Designing a minibinder against Moraxella lumazine synthase

The target is 6,7-dimethyl-8-ribityllumazine synthase from Moraxella.

Target sequence: MRIGIAVGRFNGFLVESLVEGALDALLRHGVLGENITVVRVPGAFELPLTTKRMAATGNYDAIVVLGAIIRGATPHFDIVASESAKGLSHVALHHDIPVINGILTTENIEQTIERAGTKAGNKGYEAAMTAIEMVSVLKAL

Starting binder sequence: MEIKIYEYRGYTITLEFDPDDELDAKVAVIVSKDGKLAMKYAFYEDADEDEALAVGKRLVDILLR

A model of the two together, with the target as the first chain:
Amino acid sequence: MRIGIAVGRFNGFLVESLVEGALDALLRHGVLGENITVVRVPGAFELPLTTKRMAATGNYDAIVVLGAIIRGATPHFDIVASESAKGLSHVALHHDIPVINGILTTENIEQTIERAGTKAGNKGYEAAMTAIEMVSVLKAL
Amino acid sequence: MEIKIYEYRGYTITLEFDPDDELDAKVAVIVSKDGKLAMKYAFYEDADEDEALAVGKRLVDILLR
């Protein structure tokens, strides 16, 4: 199973926490580290184009997309959140692979810290688990 | 292209700055052990050596969990 991770920078500490959660889920479930590629981009607005480029390579069975869009810190919050989700959905349908939207959409930094926290609450971990499950679902169809 | 090589906890961390292909990453972090790829992490934004090395060390720490 070959997994791409695209992550948008928003806070250096929280970026690393989300990525760590995703890697932990993948490695614990038998995805080899050599089959994981992490791609870091400037922000959440850049994630749809990045994900499209990654999907177009044909090198991945699924793509996990991570980042944060925070109402108090992200100008044009509603537009960025809507356009990011729409772009990721379009990539998934066009390339026929799972694209998991693990972008945190929150009211403030405190909520964001909570969702980038422990394994049980880490959005990166949850998104990676969904990616593993979706690869299996699509293979069964 | 500039290459920096570090050893950390039995892994080799290779940092590649400004790879030859302009369509590639700004900085690539390649973690390997015994000559075999263990994981790749790529910055499509500027990152200095200290940040890239810190990422490489974090990847090694995760692999050793």
């Amino acid at each position: 199973m070959r997994i791409g991770i695209a992550v948008g920078r928003f806070n250096g500490f929280l970026v690393e926490s989300l990525v760590e959660g995703a890697l932990d889920a993948l490695l614990r479930h038998g995805v080899l580290g050599e089959n994981i590629t992490v791609v870091r981009v400037p922000g959440a607005f850049e994630l749809p184009l990045t994900t499209k480029r990654m999907a177009a390579t044909g090198n991945y069975d699924a793509i996990v997309v991570l980042g944060a869009i925070i109402r108090g810190a992200t100008p044009h919050f509603d537009i960025v959140a809507s356009e990011s989700a729409k772009g990721l959905s379009h990539v998934a349908l066009h390339h026929d692979i799972p694209v998991i939207n693990g972008i945190l959409t929150t009211e403030n930094i405190e909520q964001t810290i909570e969702r980038a926290g422990t394994k049980a609450g880490n959005k990166g971990y949850e998104a990676a688990m969904t990616a593993i499950e979706m690869v299996s679902v699509l293979k069964a169809l | 292209m500039e290459i920096k090589i570090y050893e950390y906890r039995g892994y080799t961390i290779t940092l590649e700055f400004d790879p030859d292909d302009e369509l590639d990453a700004k900085v690539a972090v390649i973690v390997s052990k015994d000559g075999k790829l263990a994981m790749k992490y790529a910055f499509y934004e500027d990152a200095d050596e200290d940040e890239a090395l810190a990422v490489g060390k974090r990847l090694v720490d995760i692999l050793l969990r």

All structures and binding outcomes here are computed predictions, not measurements.

Q: Suppose A42L is introduced into the binder. What happens to its binding?

A: It likely improves. Binder Ala42, on strand 4, makes backbone hydrogen bonds with target Val38 and Arg40. Leucine keeps them and also rests against target Thr37, so the larger side chain probably helps by burying more surface across the paired strands. This variant becomes the parent sequence, on which further swaps are made.

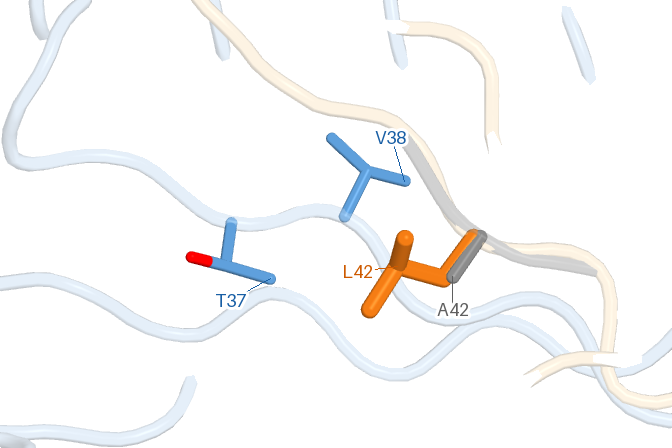
A42L beside target Thr37 and Val38, with the old side chain gray, the new one orange and target residues blue. Each close-up shows one of several predicted models, with close polar atoms joined by dashes; the text counts only contacts that most of the models share.

Q: Does E51W/R58K disrupt the binder's association with the target?

A: Yes, association is predicted to weaken, and the parent sequence stays. Both swaps lie in the binder's helix. Tryptophan touches target Arg40 but cannot replace the salt bridge that binder Glu51 makes with it. At position 58, lysine pairs with target Glu20, whereas arginine pairs with Glu16. Either change could account for the loss.

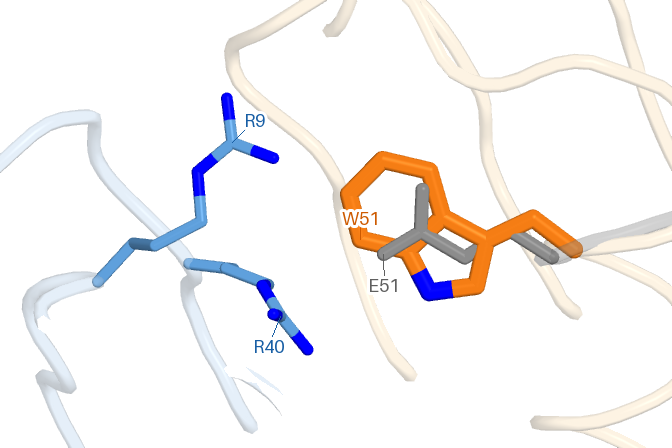
E51W with target Arg9 and Arg40.

Q: Is the Y41K variant going to bind the target worse?

A: Yes, far worse in the prediction, so it is dropped. Binder Tyr41, on strand 4, lies against target Val38 and Arg40 and hydrogen-bonds to Glu16 and Arg40. The lysine variant cannot be placed reliably on the target, leaving its contacts unknown. Plausibly, a flexible positive side chain is a poor substitute for a ring beside an arginine.

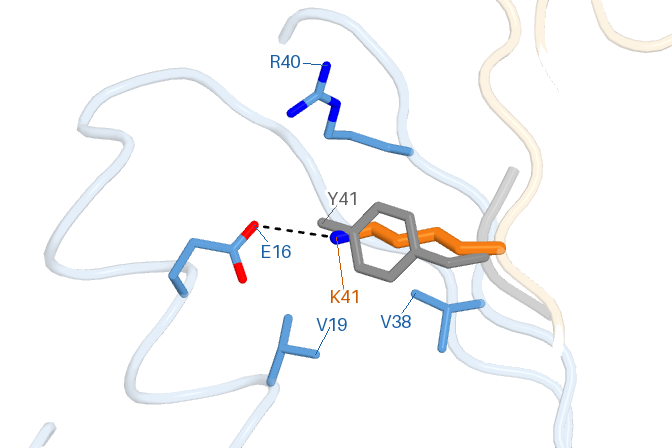
Y41K with target Glu16, Val19, Val38 and Arg40.

Q: Relative to the parent sequence, is Y6H expected to raise or lower binding?

A: Neither; it likely leaves binding about the same. Binder position 6 is on strand 1, where neither tyrosine nor histidine makes lasting contact with the target. The swap is not kept.

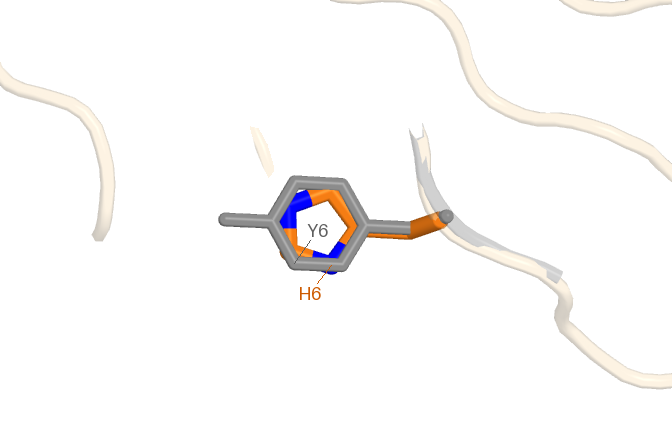
Y6H, with no target residue near enough to draw.

Q: If we swap in F43Y/E45L, does the binder hold onto the target any differently?

A: Yes, its predicted hold is far weaker, and neither swap is kept. On strand 4, Tyr43 adds a hydrogen bond to target Arg40 while binder Tyr41 loses its own. In the following loop, Leu45 still touches target Arg9 and Pro42 but gives up glutamate's salt bridges to Arg9 and Arg40. The missing charge is a likely cause, though this trial does not isolate it.

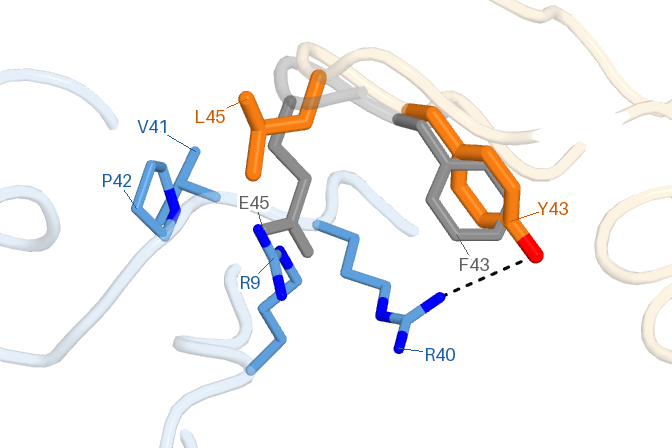
F43Y/E45L with target Arg9, Arg40, Val41 and Pro42.

Q: Suppose L15I/Y44M is introduced. What happens to binding?

A: It likely improves. Binder position 15, on strand 2, has no lasting target contact with either side chain. At loop position 44, methionine keeps tyrosine's backbone hydrogen bond to target Arg40 and extends the packing from Val39 to Arg40 and Val41. Another binder loop gains contacts too: Glu22 hydrogen-bonds to target Asn59, and binder Leu23 settles against target Arg53 and Met54. Binder Tyr41, however, loses its hydrogen bonds.

Flexible methionine may fit this surface better, but an indirect effect of Ile15 cannot be excluded. Both swaps join A42L in the parent sequence.

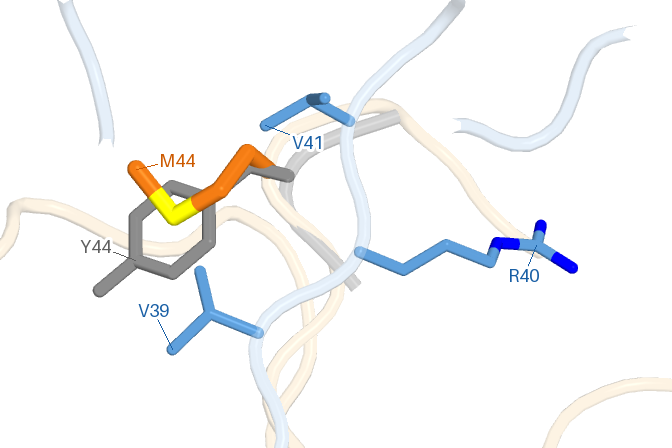
Y44M with target Val39, Arg40 and Val41.

Q: Does L37H/L42W disrupt association with the target?

A: Yes, predicted association suffers greatly, so the pair is discarded. On binder strand 4, His37 only grazes target Glu34, which leucine rests against. Trp42 keeps the backbone bonds and the contact with target Thr37, but loses the one with Val39 that Leu42 makes in the current parent sequence. Poorer packing at either position may be responsible.

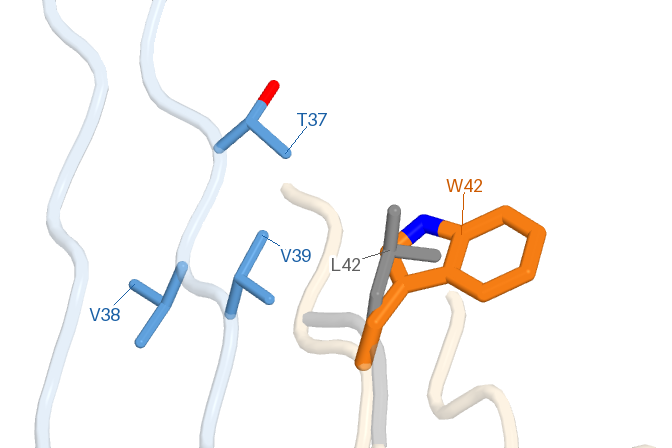
L42W with target Thr37, Val38 and Val39.

Q: Is the Y41Q/R58N variant going to bind worse?

A: Yes, it is expected to bind far worse and is set aside. Binder Gln41 still touches target Val38 and hydrogen-bonds to Arg40, but lacks the ring's packing against that arginine. Binder Arg58 now forms a salt bridge with target Glu20, which short, neutral asparagine hardly reaches. The contacts of binder Glu22 and Leu23 also vanish, so several losses may add up.

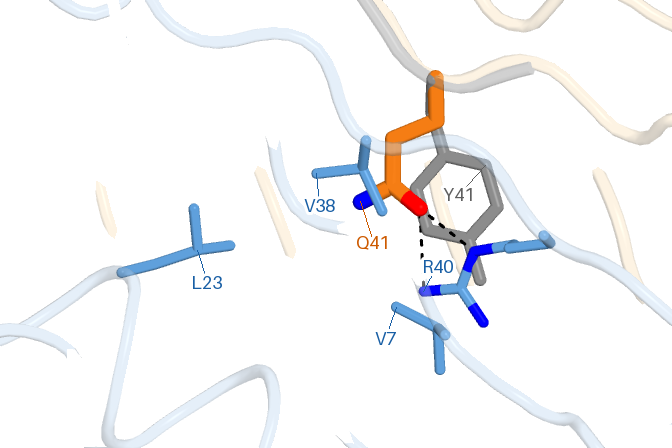
Y41Q with target Val7, Leu23, Val38 and Arg40.

Q: Relative to the parent sequence, is M39L/L42V expected to raise or lower binding?

A: Neither, most likely, and the parent sequence stays. On strand 4, Leu39 keeps methionine's contacts with target Leu23 and Gly33 and trades Leu27 for Ile36. Binder Val42 retains the backbone bonds and touches target Val39, while binder Lys40 takes over the contact with Thr37. These modest nonpolar changes appear tolerable, at least together.

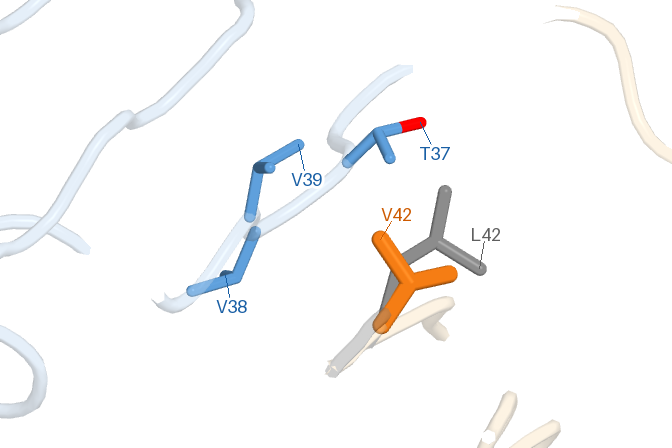
L42V with target Thr37, Val38 and Val39.

Q: If we swap in E45R/I62V, does the binder hold on any differently?

A: Yes, it is predicted to lose much of its hold, and the pair is dropped. Binder Glu45 pairs with target Arg9 and touches Pro42, whereas arginine makes no stable contact, probably because like charges repel. In the helix, Val62 keeps isoleucine's contacts with target Glu20 and Leu23 and adds Leu27. Charge reversal is the likelier cause, although binder Glu22 and Leu23 also disengage.

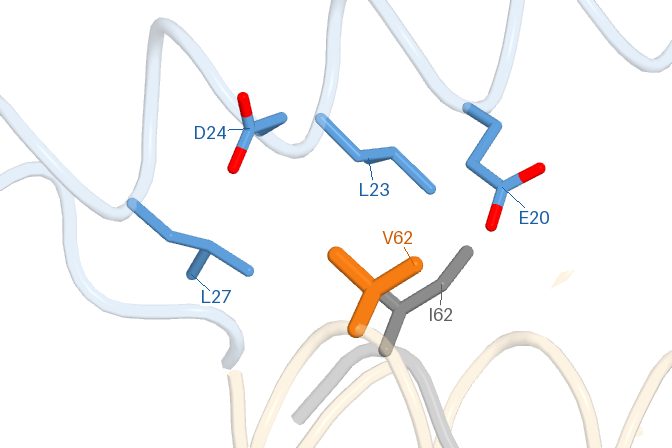
I62V with target Glu20, Leu23, Asp24 and Leu27.

Q: Suppose K40V/R58Q is introduced. What happens to binding?

A: It probably weakens sharply, so neither swap stays. On strand 4, Val40 preserves lysine's backbone bond to target Val38. Binder Gln58 gives up the salt bridge to target Glu20, instead touching Glu16 and bonding to its backbone. Binder Glu22 and Leu23 again lose contact. Arginine seems useful at 58, but its effect cannot be separated from that of K40V.

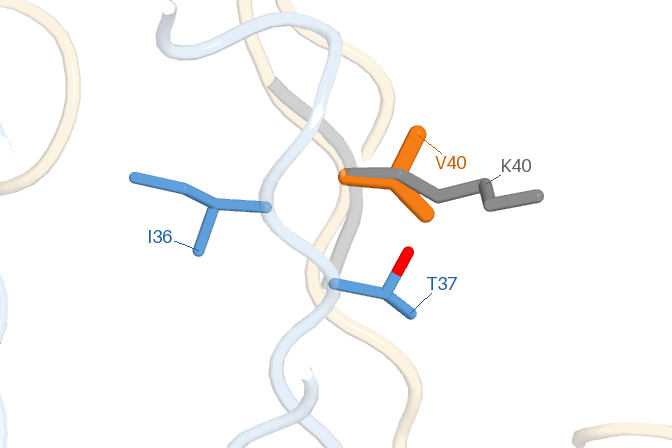
K40V with target Ile36 and Thr37.

Q: Does D24E/L42F disrupt association with the target?

A: Yes, modelled association is weaker, and the parent sequence stands. The binder's loop residue Asp24 forms a salt bridge with target Arg53. Glutamate loses it despite having the same charge, suggesting that length matters. Binder Phe42, like tryptophan earlier, touches target Thr37 but not Val39, so aromatic rings may fit poorly here.

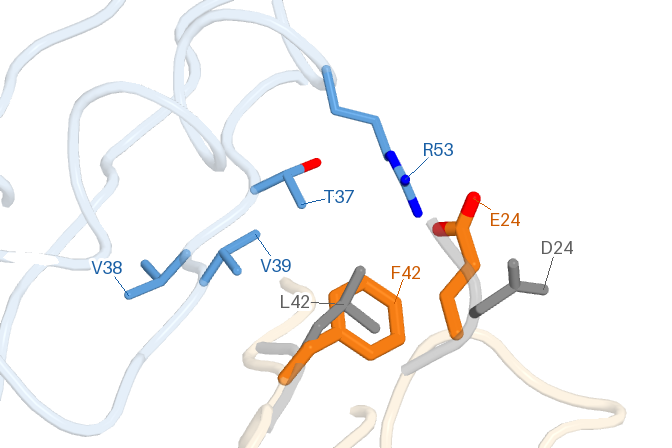
D24E/L42F with target Thr37, Val38, Val39 and Arg53.

Q: Is the M39V/M44H variant going to bind worse?

A: Yes, far worse by prediction, and both methionines stay. The shorter binder Val39 loses target Leu23 and Leu27 and only brushes Gly33 and Ile36. Binder His44 keeps its backbone bond, but its packing shrinks to target Val39, and binder Glu22 and Leu23 detach. Nonpolar reach may matter at either swapped position.

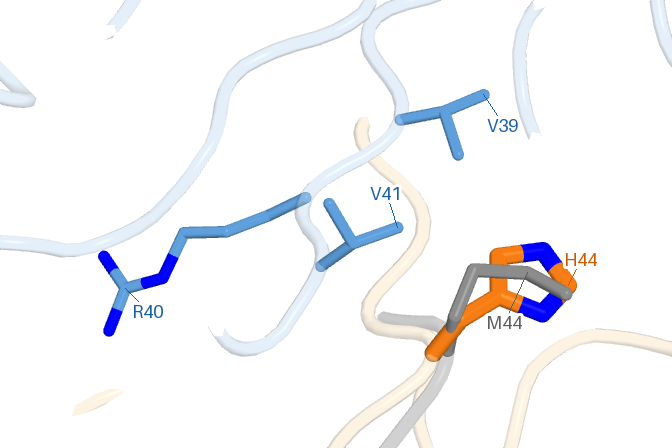
M44H with target Val39, Arg40 and Val41.

Q: Relative to the parent sequence, is A38S/E45P expected to raise or lower binding?

A: Lower it greatly, most likely, so the pair is not kept. On strand 4, Ser38 preserves alanine's backbone bond to target Glu34. Binder Pro45 touches target Pro42 but cannot form the salt bridge with Arg9, and binder Glu22 and Leu23 lose their contacts. This again suggests, without proving, that position 45 needs its negative charge.

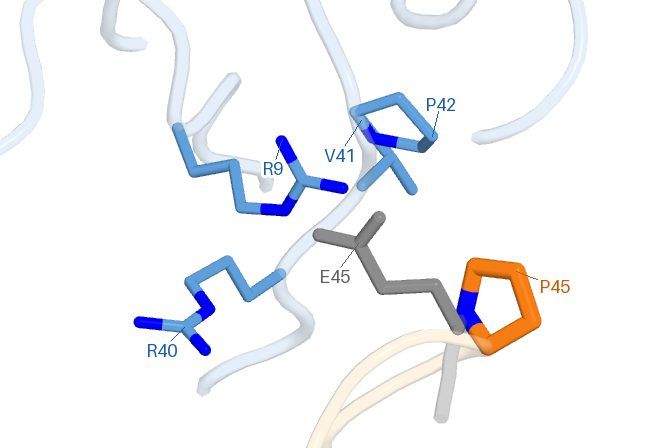
E45P with target Arg9, Arg40, Val41 and Pro42.

Q: If we swap in F43Q/E51D, does the binder hold on any differently?

A: Yes, its computed hold is far weaker, and the variant is discarded. Binder Gln43 still lies against target Arg40 and Asp51 still forms a salt bridge with it, so the local contacts do not explain the drop. Farther away, binder Leu23 and Asp24 lose their interactions with target Arg53.

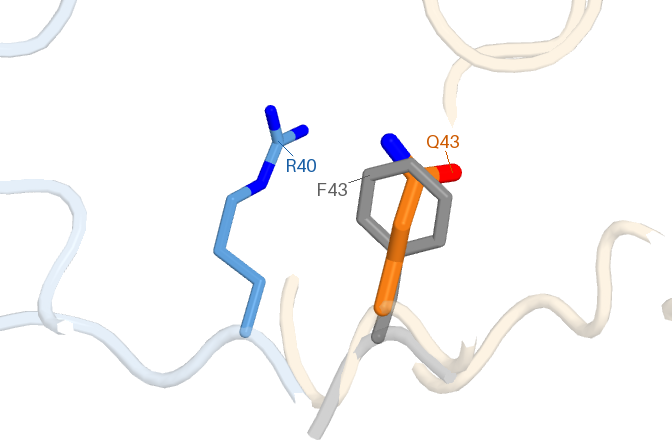
F43Q with target Arg40.

Q: Suppose L23I/A38L is introduced. What happens to binding?

A: It probably weakens a great deal, so the parent sequence stays. Binder Leu23 nestles against target Arg53 and Met54, but isoleucine finds no lasting contact, and its neighbours Glu22 and Asp24 lose their polar links. Binder Leu38 keeps the backbone bond to target Glu34, while binder Met39 loses target Gly33. Either the altered branching or the added bulk could shift the fit.

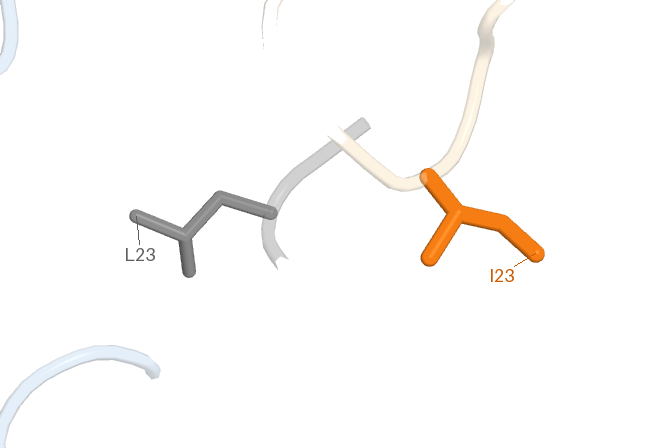
L23I, with the old binder laid onto the new pose and no target residue near enough to draw.

Q: Does E45R/I62F disrupt association with the target?

A: Yes, severe disruption is predicted, and the pair is dropped. Binder Phe62 touches target Glu20 and Leu23 as isoleucine does. Binder Arg45 again loses target Arg9 and Pro42, and binder Glu22 and Leu23 let go. Similar outcomes with different residues at 62 point toward the shared charge reversal.

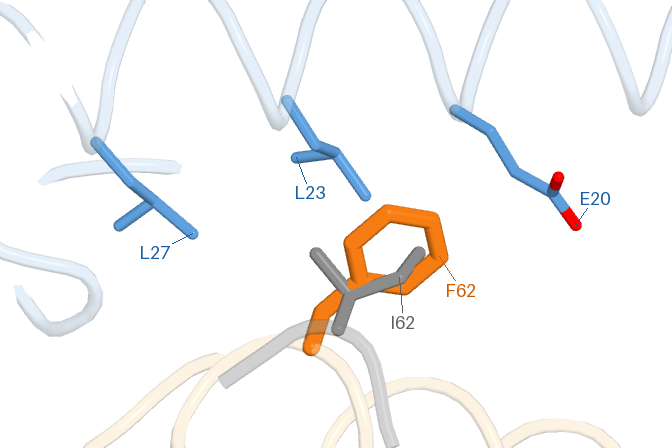
I62F with target Glu20, Leu23 and Leu27.

Q: Is the D24W variant going to bind worse?

A: Yes, it is predicted to bind worse and is not kept. Tryptophan leans on target Arg53 but gives up aspartate's salt bridge, while neighbouring binder Glu22 and Leu23 lose their contacts. A large ring apparently cannot replace the short acid in securing this loop.

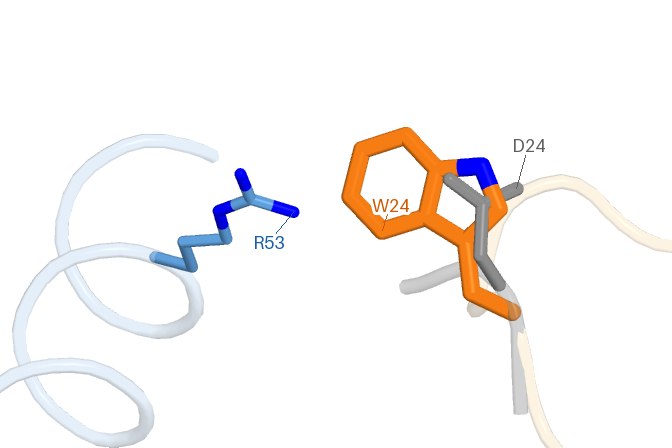
D24W with target Arg53.

The best design overall carries L15I/A42L/Y44M. It is predicted to bind far better than the starting binder, and its interface is modelled with confidence.

Final binder sequence: MEIKIYEYRGYTITIEFDPDDELDAKVAVIVSKDGKLAMKYLFMEDADEDEALAVGKRLVDILLR

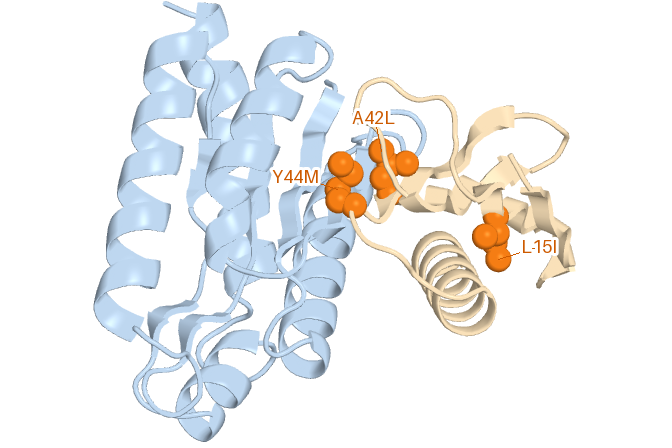
The whole final complex, with the target pale blue, the binder pale orange and the side chains of L15I/A42L/Y44M as orange spheres.

The predictions favor a binder that pairs its backbone, at positions 38, 40, 42 and 44, with target Glu34, Val38 and Arg40. Along this stretch they favor nonpolar side chains without rings: leucine at 42, methionine at 44 and methionine at 39, with Leu39 and Val42 tolerated together. The binder's aromatic rings seem best placed at 41 and 43, against target Arg40.

Around the strand, the predictions favor complementary charges. Binder Glu45, Glu51 and Asp24 meet target Arg9, Arg40 and Arg53, respectively, and binder Arg58 and Arg65 meet target Glu20. Binder Leu23 adds packing against target Arg53 and Met54, while binder Ile62 and Leu63 cover target Leu23 and Leu27.

Single swaps argue against lysine at binder position 41 and tryptophan at 24. Paired swaps, whose causes are less certain, argue against rings at 42, valine at 39, and replacing binder Leu23, Phe43, Glu51 or Arg58. Their most repeated warning concerns binder Glu45: every variant that replaces this acid is predicted to bind far worse.